Antibody Fv variants against dihydrolipoamide succinyltransferase

The starting design is an antibody Fv that sits across an acidic loop and neighbouring strands of its target, a domain of the dihydrolipoamide succinyltransferase component (E2) from Gammaproteobacteria. All structures and outcomes described here are computed rather than measured.

Target: MSSVDILVPDLPESVADATVATWHKKPGDAVVRDEVLVEIETDKVVLEVPASADGILDAVLEDEGTTVTSRQILGRPA

Starting design: VH: QVQLVQSGAEVKKPGASVKVSCKAFGYTFTKHVIHWVRQAPGQGLEWVGWIYPKRDKTKYAQKFQGRVTMTRDTSISTAYMELSRLRSDDTAVYYCARRSNIPGSNAFDVWGQGTMVTVSS VL: DIQMTQSPSSVSASVGDRVTIACRASQDIDNNLNWYQQRPGKAPQLLIYAASNLQSGVPSRFSGSGSGTDFTLTINSLQPEDFATYYCQQEYSSPATFGGGTKLEIK

Predicted starting complex, target first:
Amino acid sequence: MSSVDILVPDLPESVADATVATWHKKPGDAVVRDEVLVEIETDKVVLEVPASADGILDAVLEDEGTTVTSRQILGRPA
Amino acid sequence: QVQLVQSGAEVKKPGASVKVSCKAFGYTFTKHVIHWVRQAPGQGLEWVGWIYPKRDKTKYAQKFQGRVTMTRDTSISTAYMELSRLRSDDTAVYYCARRSNIPGSNAFDVWGQGTMVTVSS
Amino acid sequence: DIQMTQSPSSVSASVGDRVTIACRASQDIDNNLNWYQQRPGKAPQLLIYAASNLQSGVPSRFSGSGSGTDFTLTINSLQPEDFATYYCQQEYSSPATFGGGTKLEIK
């Protein structure tokens, strides 16, 4: 099982940053590939960030309400 | 000028509740999480929880779960913390603090002046 | 929870001195470390965020360094207004936790 950091997706060039809207998982939770882990909001849309693999969410590094940018680490799998 | 202004000192008896307000000035209230931190006399800082005003979401430290409620009124840019079933060891200064929205930072960049809550037995 | 250990708990120094204050995390927190100053009877104020970035309005005599588990706050050329207690805080994961504080006394 690959352990891959959970990242903010590439944001459109017109969008400098976004805000963490909702975490659907907490540290210790099992995650399934393609399950939405966290939602990121911009001034235009909400983006869903899915799990890239099955695993356990180990850490939430950017909590709800935090301003984030493209490819910023949001969380870590175990 | 960005600032957070808190309600005045409170004296309470054990078993009562207290509600502290925190009014925001000089920035968009809904864009920043508000943290609550307390400090007992002569002691360090203790995190109580946060509220995200835009989505009315909260998170509480486990120690306070079931006794604390954080709310807000976005029409007046004000956050509230209510702590119930008070006991003497809840005597502390209660601060509200704004979470920075600088990307990659979760620092508390603006603090209220503090509200002394005294619980006398 | 991530535990933050500060040392020393107190230090006495003279105006003009260089003072260093240490903060150690119980696990690797990258650069997710903030420093706050609390003057007697006042609310804390942010000094340093992300280990080394100076908050706007903070004098340049303050600096932060470190990453991983070991961090340092340095005050060059200590001033009388620097009499305060200093706290580190991790923001790597919830719940955010504070160090126990370092009280700086000016001789």

Numbering is sequential along each chain. Binder residues carry the prefix VH or VL, and unprefixed residues belong to the target.

The target's Glu62, Asp63 and Glu64 meet VH Trp50, VH Lys57, VH Lys59, VH Arg99, VH Asn106 and VL Ser94, while VH Val33 rests on Gly65. From CDR-H2, VH Tyr52, VH Lys54 and VH Arg55 converge on Glu41. VH Asn101 and VH Pro103 in CDR-H3 reach Thr67, and the light chain covers Leu61 and Arg76. This Fv is the initial working design, on which edits are made and against which they are judged until a better design replaces it.

The first design combines VL Y92V and VL S94N in CDR-L3. The tyrosine lies against Leu61 and hydrogen-bonds to Arg76, and the serine hydrogen-bonds to Asp63. Following these edits, the complex shows greatly impaired predicted binding. No reliable binding pose emerges. Valine lacks the tyrosine's reach and hydroxyl, but its effect cannot be separated from that of the asparagine.

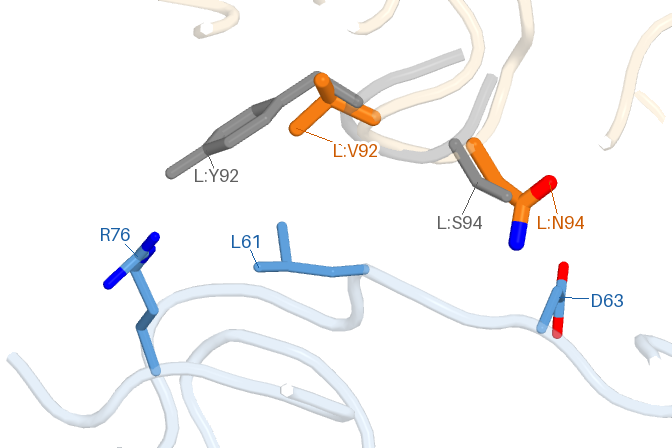
VL Y92V and VL S94N overlaid on the earlier pose near Leu61, Asp63 and Arg76, with old side chains gray, new ones orange and target residues blue. The close-ups each come from a single predicted structure, whose polar contacts are dashed; a bond that most other predictions lack is treated as absent in the text.

VH N106F replaces a CDR-H3 asparagine that hydrogen-bonds to Glu62 and Thr66. The edit is a large loss for predicted binding, and the Fv cannot be placed with confidence. A phenyl ring makes neither hydrogen bond and probably sits poorly beside a carboxylate.

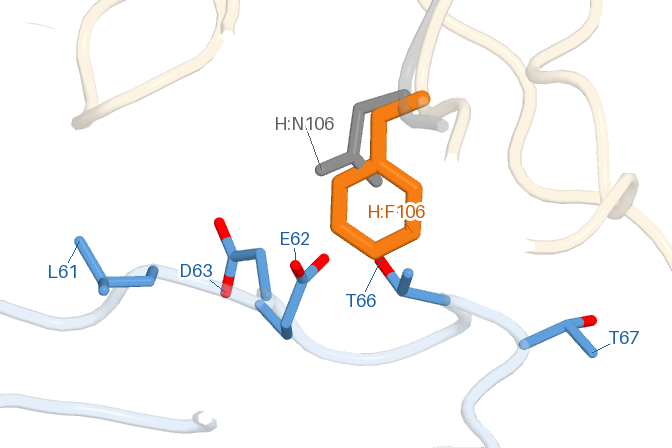
VH N106F overlaid on the earlier pose near Leu61, Glu62, Asp63, Thr66 and Thr67.

The next design pairs VL D30L in CDR-L1 with VL Y92N. The aspartate forms a salt bridge with Arg76, and the tyrosine contacts both Arg76 and Leu61. These edits are expected to make the Fv a much looser binder than the working design. Its position on the target becomes uncertain, plausibly because both partners of Arg76 change at once.

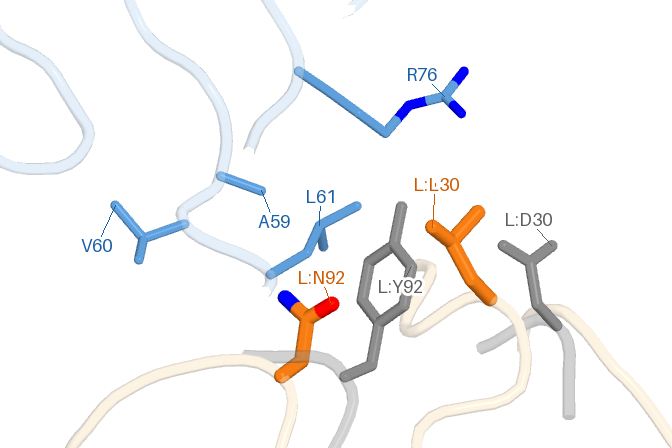
VL D30L and VL Y92N with Ala59, Val60, Leu61 and Arg76.

VH W50R in CDR-H2 comes with VL N32R in CDR-L1. The tryptophan lies against Asp63 and Glu64 and hydrogen-bonds to the former, while the asparagine has no consistent contact. When introduced together, the edits greatly improve predicted binding, and both enter the working design. VH Arg50 forms salt bridges with Asp63 and Glu64. VL Arg32 forms one with Glu62, rests on Leu61 and hydrogen-bonds to its backbone. Nearby, VH Arg99 gains a salt bridge to Asp63, while VH Lys57 loses its bridge to Glu64 and VL Ser94 its bond to Asp63. Positive charge facing the acidic loop probably explains the gain, though this design isolates neither arginine.

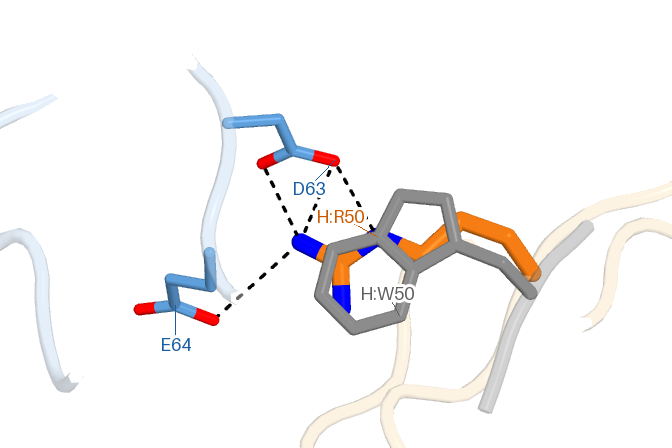
VH W50R with Asp63 and Glu64.

VH R99Q changes a CDR-H3 arginine that lies against Asp63, pairs with its charge, and hydrogen-bonds to Thr66 and the Glu64 backbone. The prediction here is that binding improves, and the edit is carried forward. Glutamine keeps only the Thr66 bond, and VH Asn106 loses its own bond to that residue. The contacts do not explain the gain; a smaller, neutral side chain may ease crowding of positive charges around Asp63.

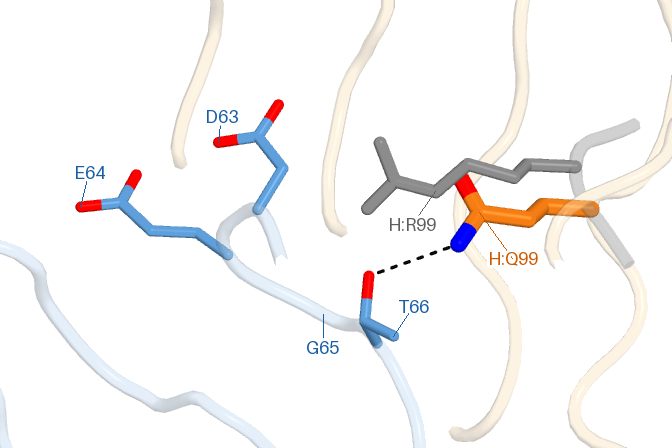
VH R99Q with Asp63, Glu64, Gly65 and Thr66.

VH R50L and VH N106I replace the arginine bridging Asp63 and Glu64 and the asparagine bonded to Glu62. Modelling suggests that they leave affinity far lower than before. No dependable pose is found, consistent with aliphatic side chains leaving these carboxylates without polar partners.

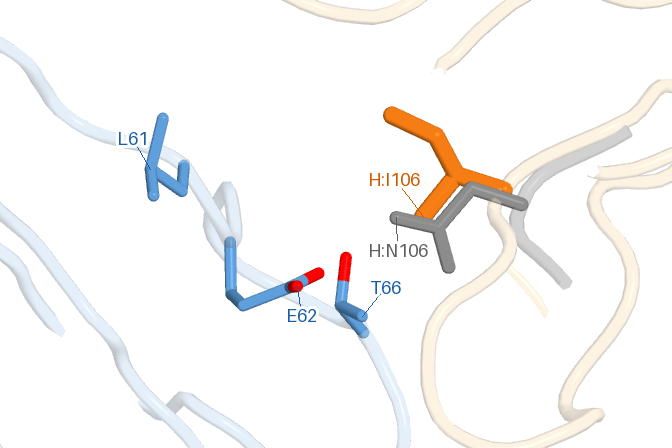
VH N106I overlaid on the earlier pose near Leu61, Glu62 and Thr66.

VH N101L and VH N106L alter two CDR-H3 asparagines, the first now only grazing Thr67 and the second bonded to Glu62. Following these edits, the modelled complex shows severely impaired binding and has no well-defined arrangement. Loss of polarity at VH position 106 may again contribute, although the other leucine could also matter.

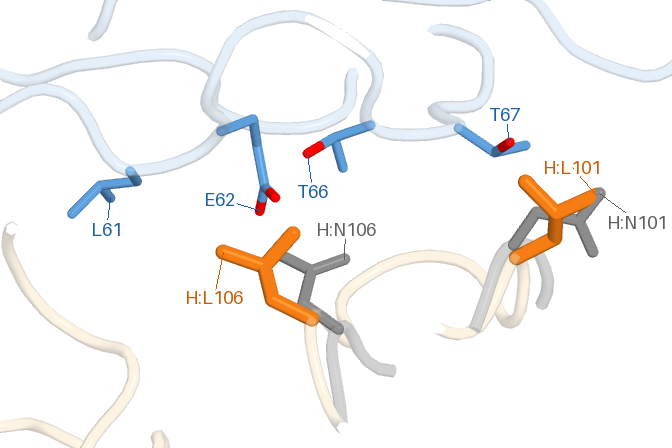
VH N101L and VH N106L overlaid on the earlier pose near Leu61, Glu62, Thr66 and Thr67.

VH R50H and VL R32Y exchange the arginines that together contact Leu61 through Glu64. The pair is a large loss for computed binding, and the Fv's placement is unresolved. Histidine is mostly uncharged at neutral pH and tyrosine is neutral, so neither is likely to reproduce the salt bridges.

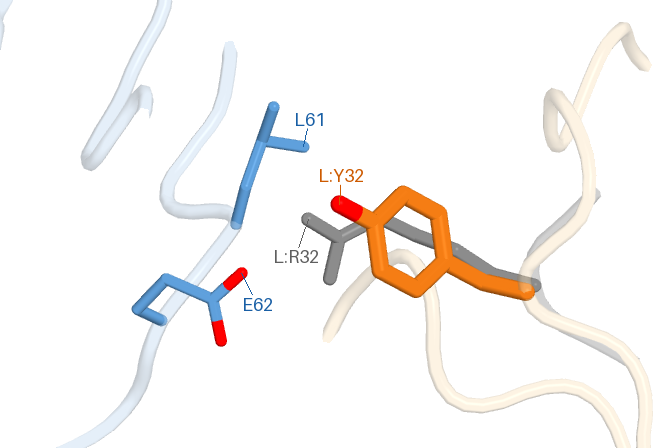
VL R32Y overlaid on the earlier pose near Leu61 and Glu62.

VH R50W and VL R32K act on the same arginines, the first paired with Asp63 and Glu64 and the second with Glu62. They are predicted to make the Fv a far looser binder, with no trustworthy pose. Because lysine preserves the light chain's charge, suspicion falls on the tryptophan, though the edits are not separated. The starting design accommodates that tryptophan, but it also has VH Arg99.

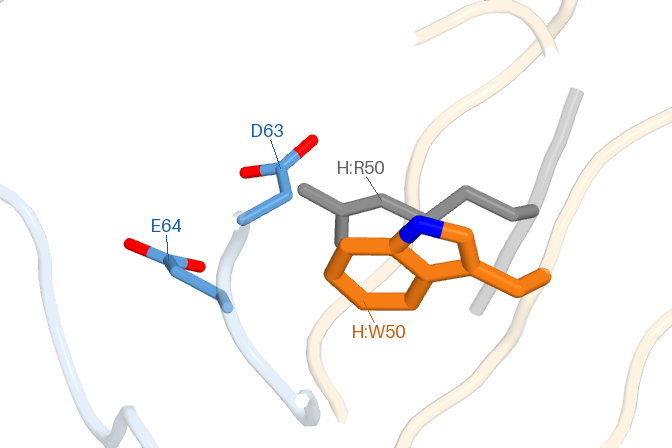
VH R50W with Asp63 and Glu64.

VH K57L and VH K59H replace two CDR-H2 lysines, one lying against Thr22 and Glu64, the other salt-bridged to Asp63. When introduced into the working design, they strongly impair predicted binding. Leucine retains only the Glu64 contact, and histidine offers Asp63 a hydrogen bond in place of the salt bridge. VH Lys54 also loses its packing against Glu41, and VL Arg32 its bond to the Leu61 backbone. Reduced positive charge over an acidic surface is a likely cause.

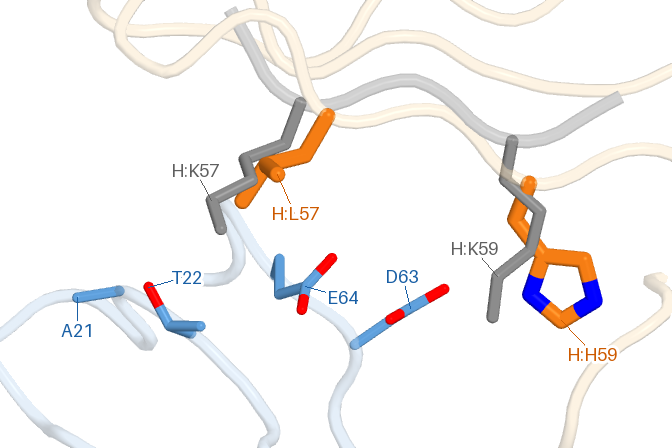
VH K57L and VH K59H with Ala21, Thr22, Asp63 and Glu64.

VH Y52L changes a tyrosine that hydrogen-bonds to Glu41 and covers Thr19, Glu64 and Gly65. The computed result is that binding deteriorates. Leucine still touches Glu64 and Gly65 but reaches neither Thr19 nor Glu41, and VH Lys54 no longer packs against Glu41. The smaller contact surface seems to outweigh a restored salt bridge between VH Lys57 and Glu64.

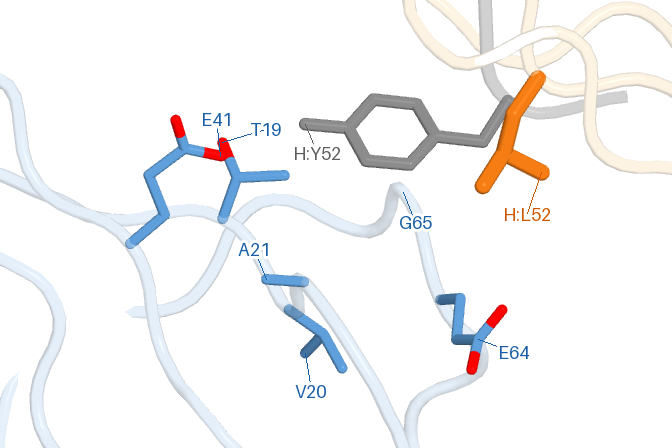
VH Y52L with Thr19, Val20, Ala21, Glu41, Glu64 and Gly65.

VH N106K is combined with VL S93L in CDR-L3. The asparagine hydrogen-bonds to Glu62, and the serine only brushes Val60. Modelling suggests that affinity is higher than before, and both edits join the working design. The lysine forms a salt bridge with Glu62, lies along Thr66 and hydrogen-bonds to the Leu61 backbone, a contact that VL Arg32 gives up. The new leucine packs against Leu61. Charge pairing, hydrophobic contact or both could account for the gain.

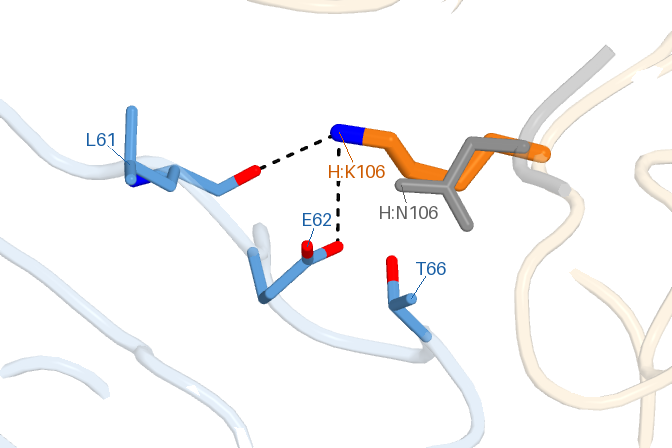
VH N106K with Leu61, Glu62 and Thr66.

VH R50K and VH K106Y replace the arginine bridging Asp63 and Glu64 and the lysine paired with Glu62. Following these edits, the complex shows much weaker predicted binding. VH Lys50 bridges only to Asp63. VH Tyr106 touches Thr66 and bonds to the backbone of Leu61 and Asp63, but offers Glu62 no charge. VL Arg32 regains its backbone bond to Leu61, while VL Leu93 loses its packing there. The added hydrogen bonds apparently cannot offset the lost salt bridges and packing.

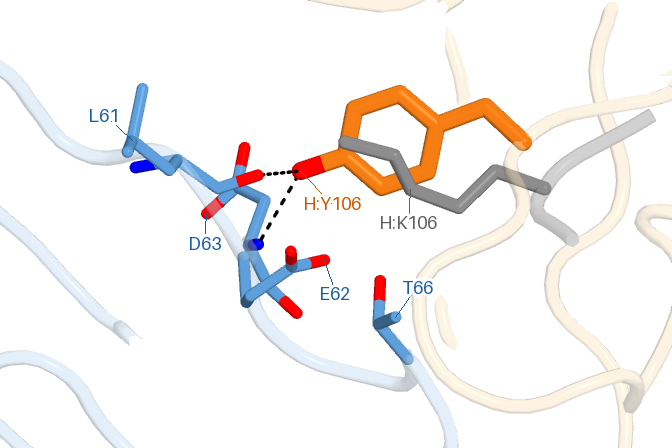
VH K106Y with Leu61, Glu62, Asp63 and Thr66.

VH Y52W enlarges the aromatic residue that bonds to Glu41 and rests on Glu64 and Gly65. The edit is roughly binding-neutral in the prediction and is not kept. Tryptophan gives up the Glu41 bond but extends over Thr19, Val20 and Ala21. VH Arg50 trades its salt bridges for a bond to the Glu64 backbone, while VH Lys57 gains a bridge to Glu64 and a bond to Thr22. These changes appear to cancel.

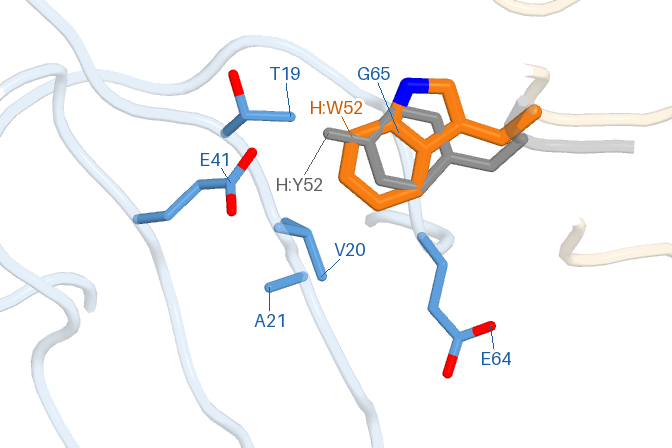
VH Y52W with Thr19, Val20, Ala21, Glu41, Glu64 and Gly65.

VL R32E reverses the charge of a residue salt-bridged to Glu62. It is expected to make the Fv neither appreciably tighter nor looser, so the working design stands. The new glutamate lies close to the like charge of Glu62, and the contacts do not explain why this is tolerated. VH Lys106 may already supply the countercharge that Glu62 needs.

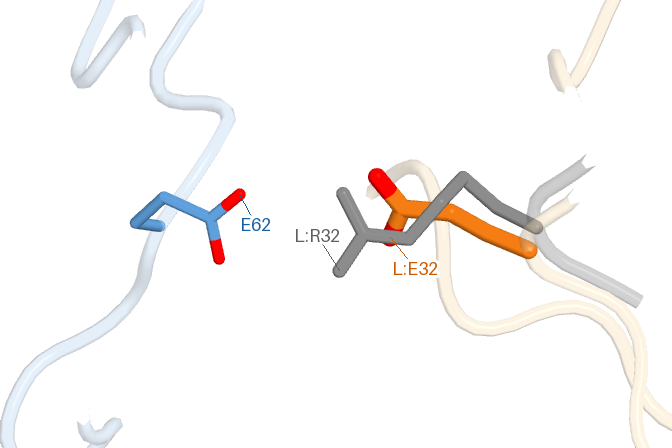
VL R32E with Glu62.

The best design overall carries VH W50R, VH R99Q, VH N106K, VL N32R and VL S93L. It is predicted to bind far better than the starting design, and its interface is modelled with confidence.

Final design: VH: QVQLVQSGAEVKKPGASVKVSCKAFGYTFTKHVIHWVRQAPGQGLEWVGRIYPKRDKTKYAQKFQGRVTMTRDTSISTAYMELSRLRSDDTAVYYCARQSNIPGSKAFDVWGQGTMVTVSS VL: DIQMTQSPSSVSASVGDRVTIACRASQDIDNRLNWYQQRPGKAPQLLIYAASNLQSGVPSRFSGSGSGTDFTLTINSLQPEDFATYYCQQEYLSPATFGGGTKLEIK

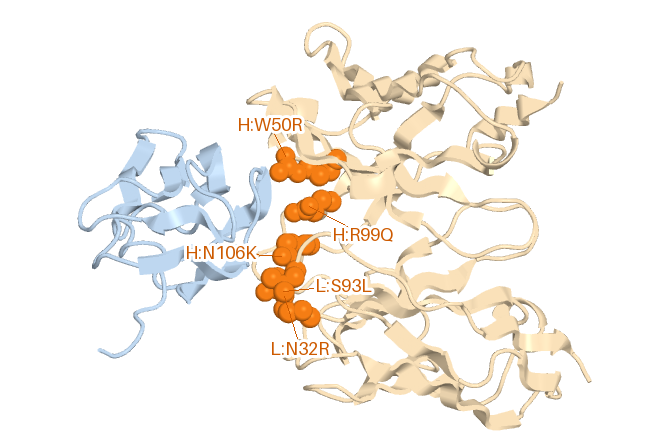
The final complex, with the target pale blue, the binder pale orange and side chains that differ from the start as orange spheres.

The predictions favor a binder that meets the target's Glu62, Asp63 and Glu64 with long, positively charged side chains, chiefly VH Arg50 and VH Lys106, although each arrives alongside another edit. They also favor keeping the VH Lys57 and VH Lys59 pair, even though the latter has no steady contact in the final complex. Charge does not help everywhere: neutral glutamine is preferred to arginine at VH position 99, and VL position 32 tolerates either sign in the final design.

Around the loop, the predictions favor an aromatic residue at VH position 52, with VL Tyr92 and VL Leu93 covering Leu61. VH Lys54 and VH Arg55 pair with Glu41, but no alternatives to them are tested. The clearest things to avoid are a bulky uncharged residue at VH position 106 and leucine at VH position 52, followed, on the evidence of paired edits, by replacing VH Arg50 or shortening VL Tyr92.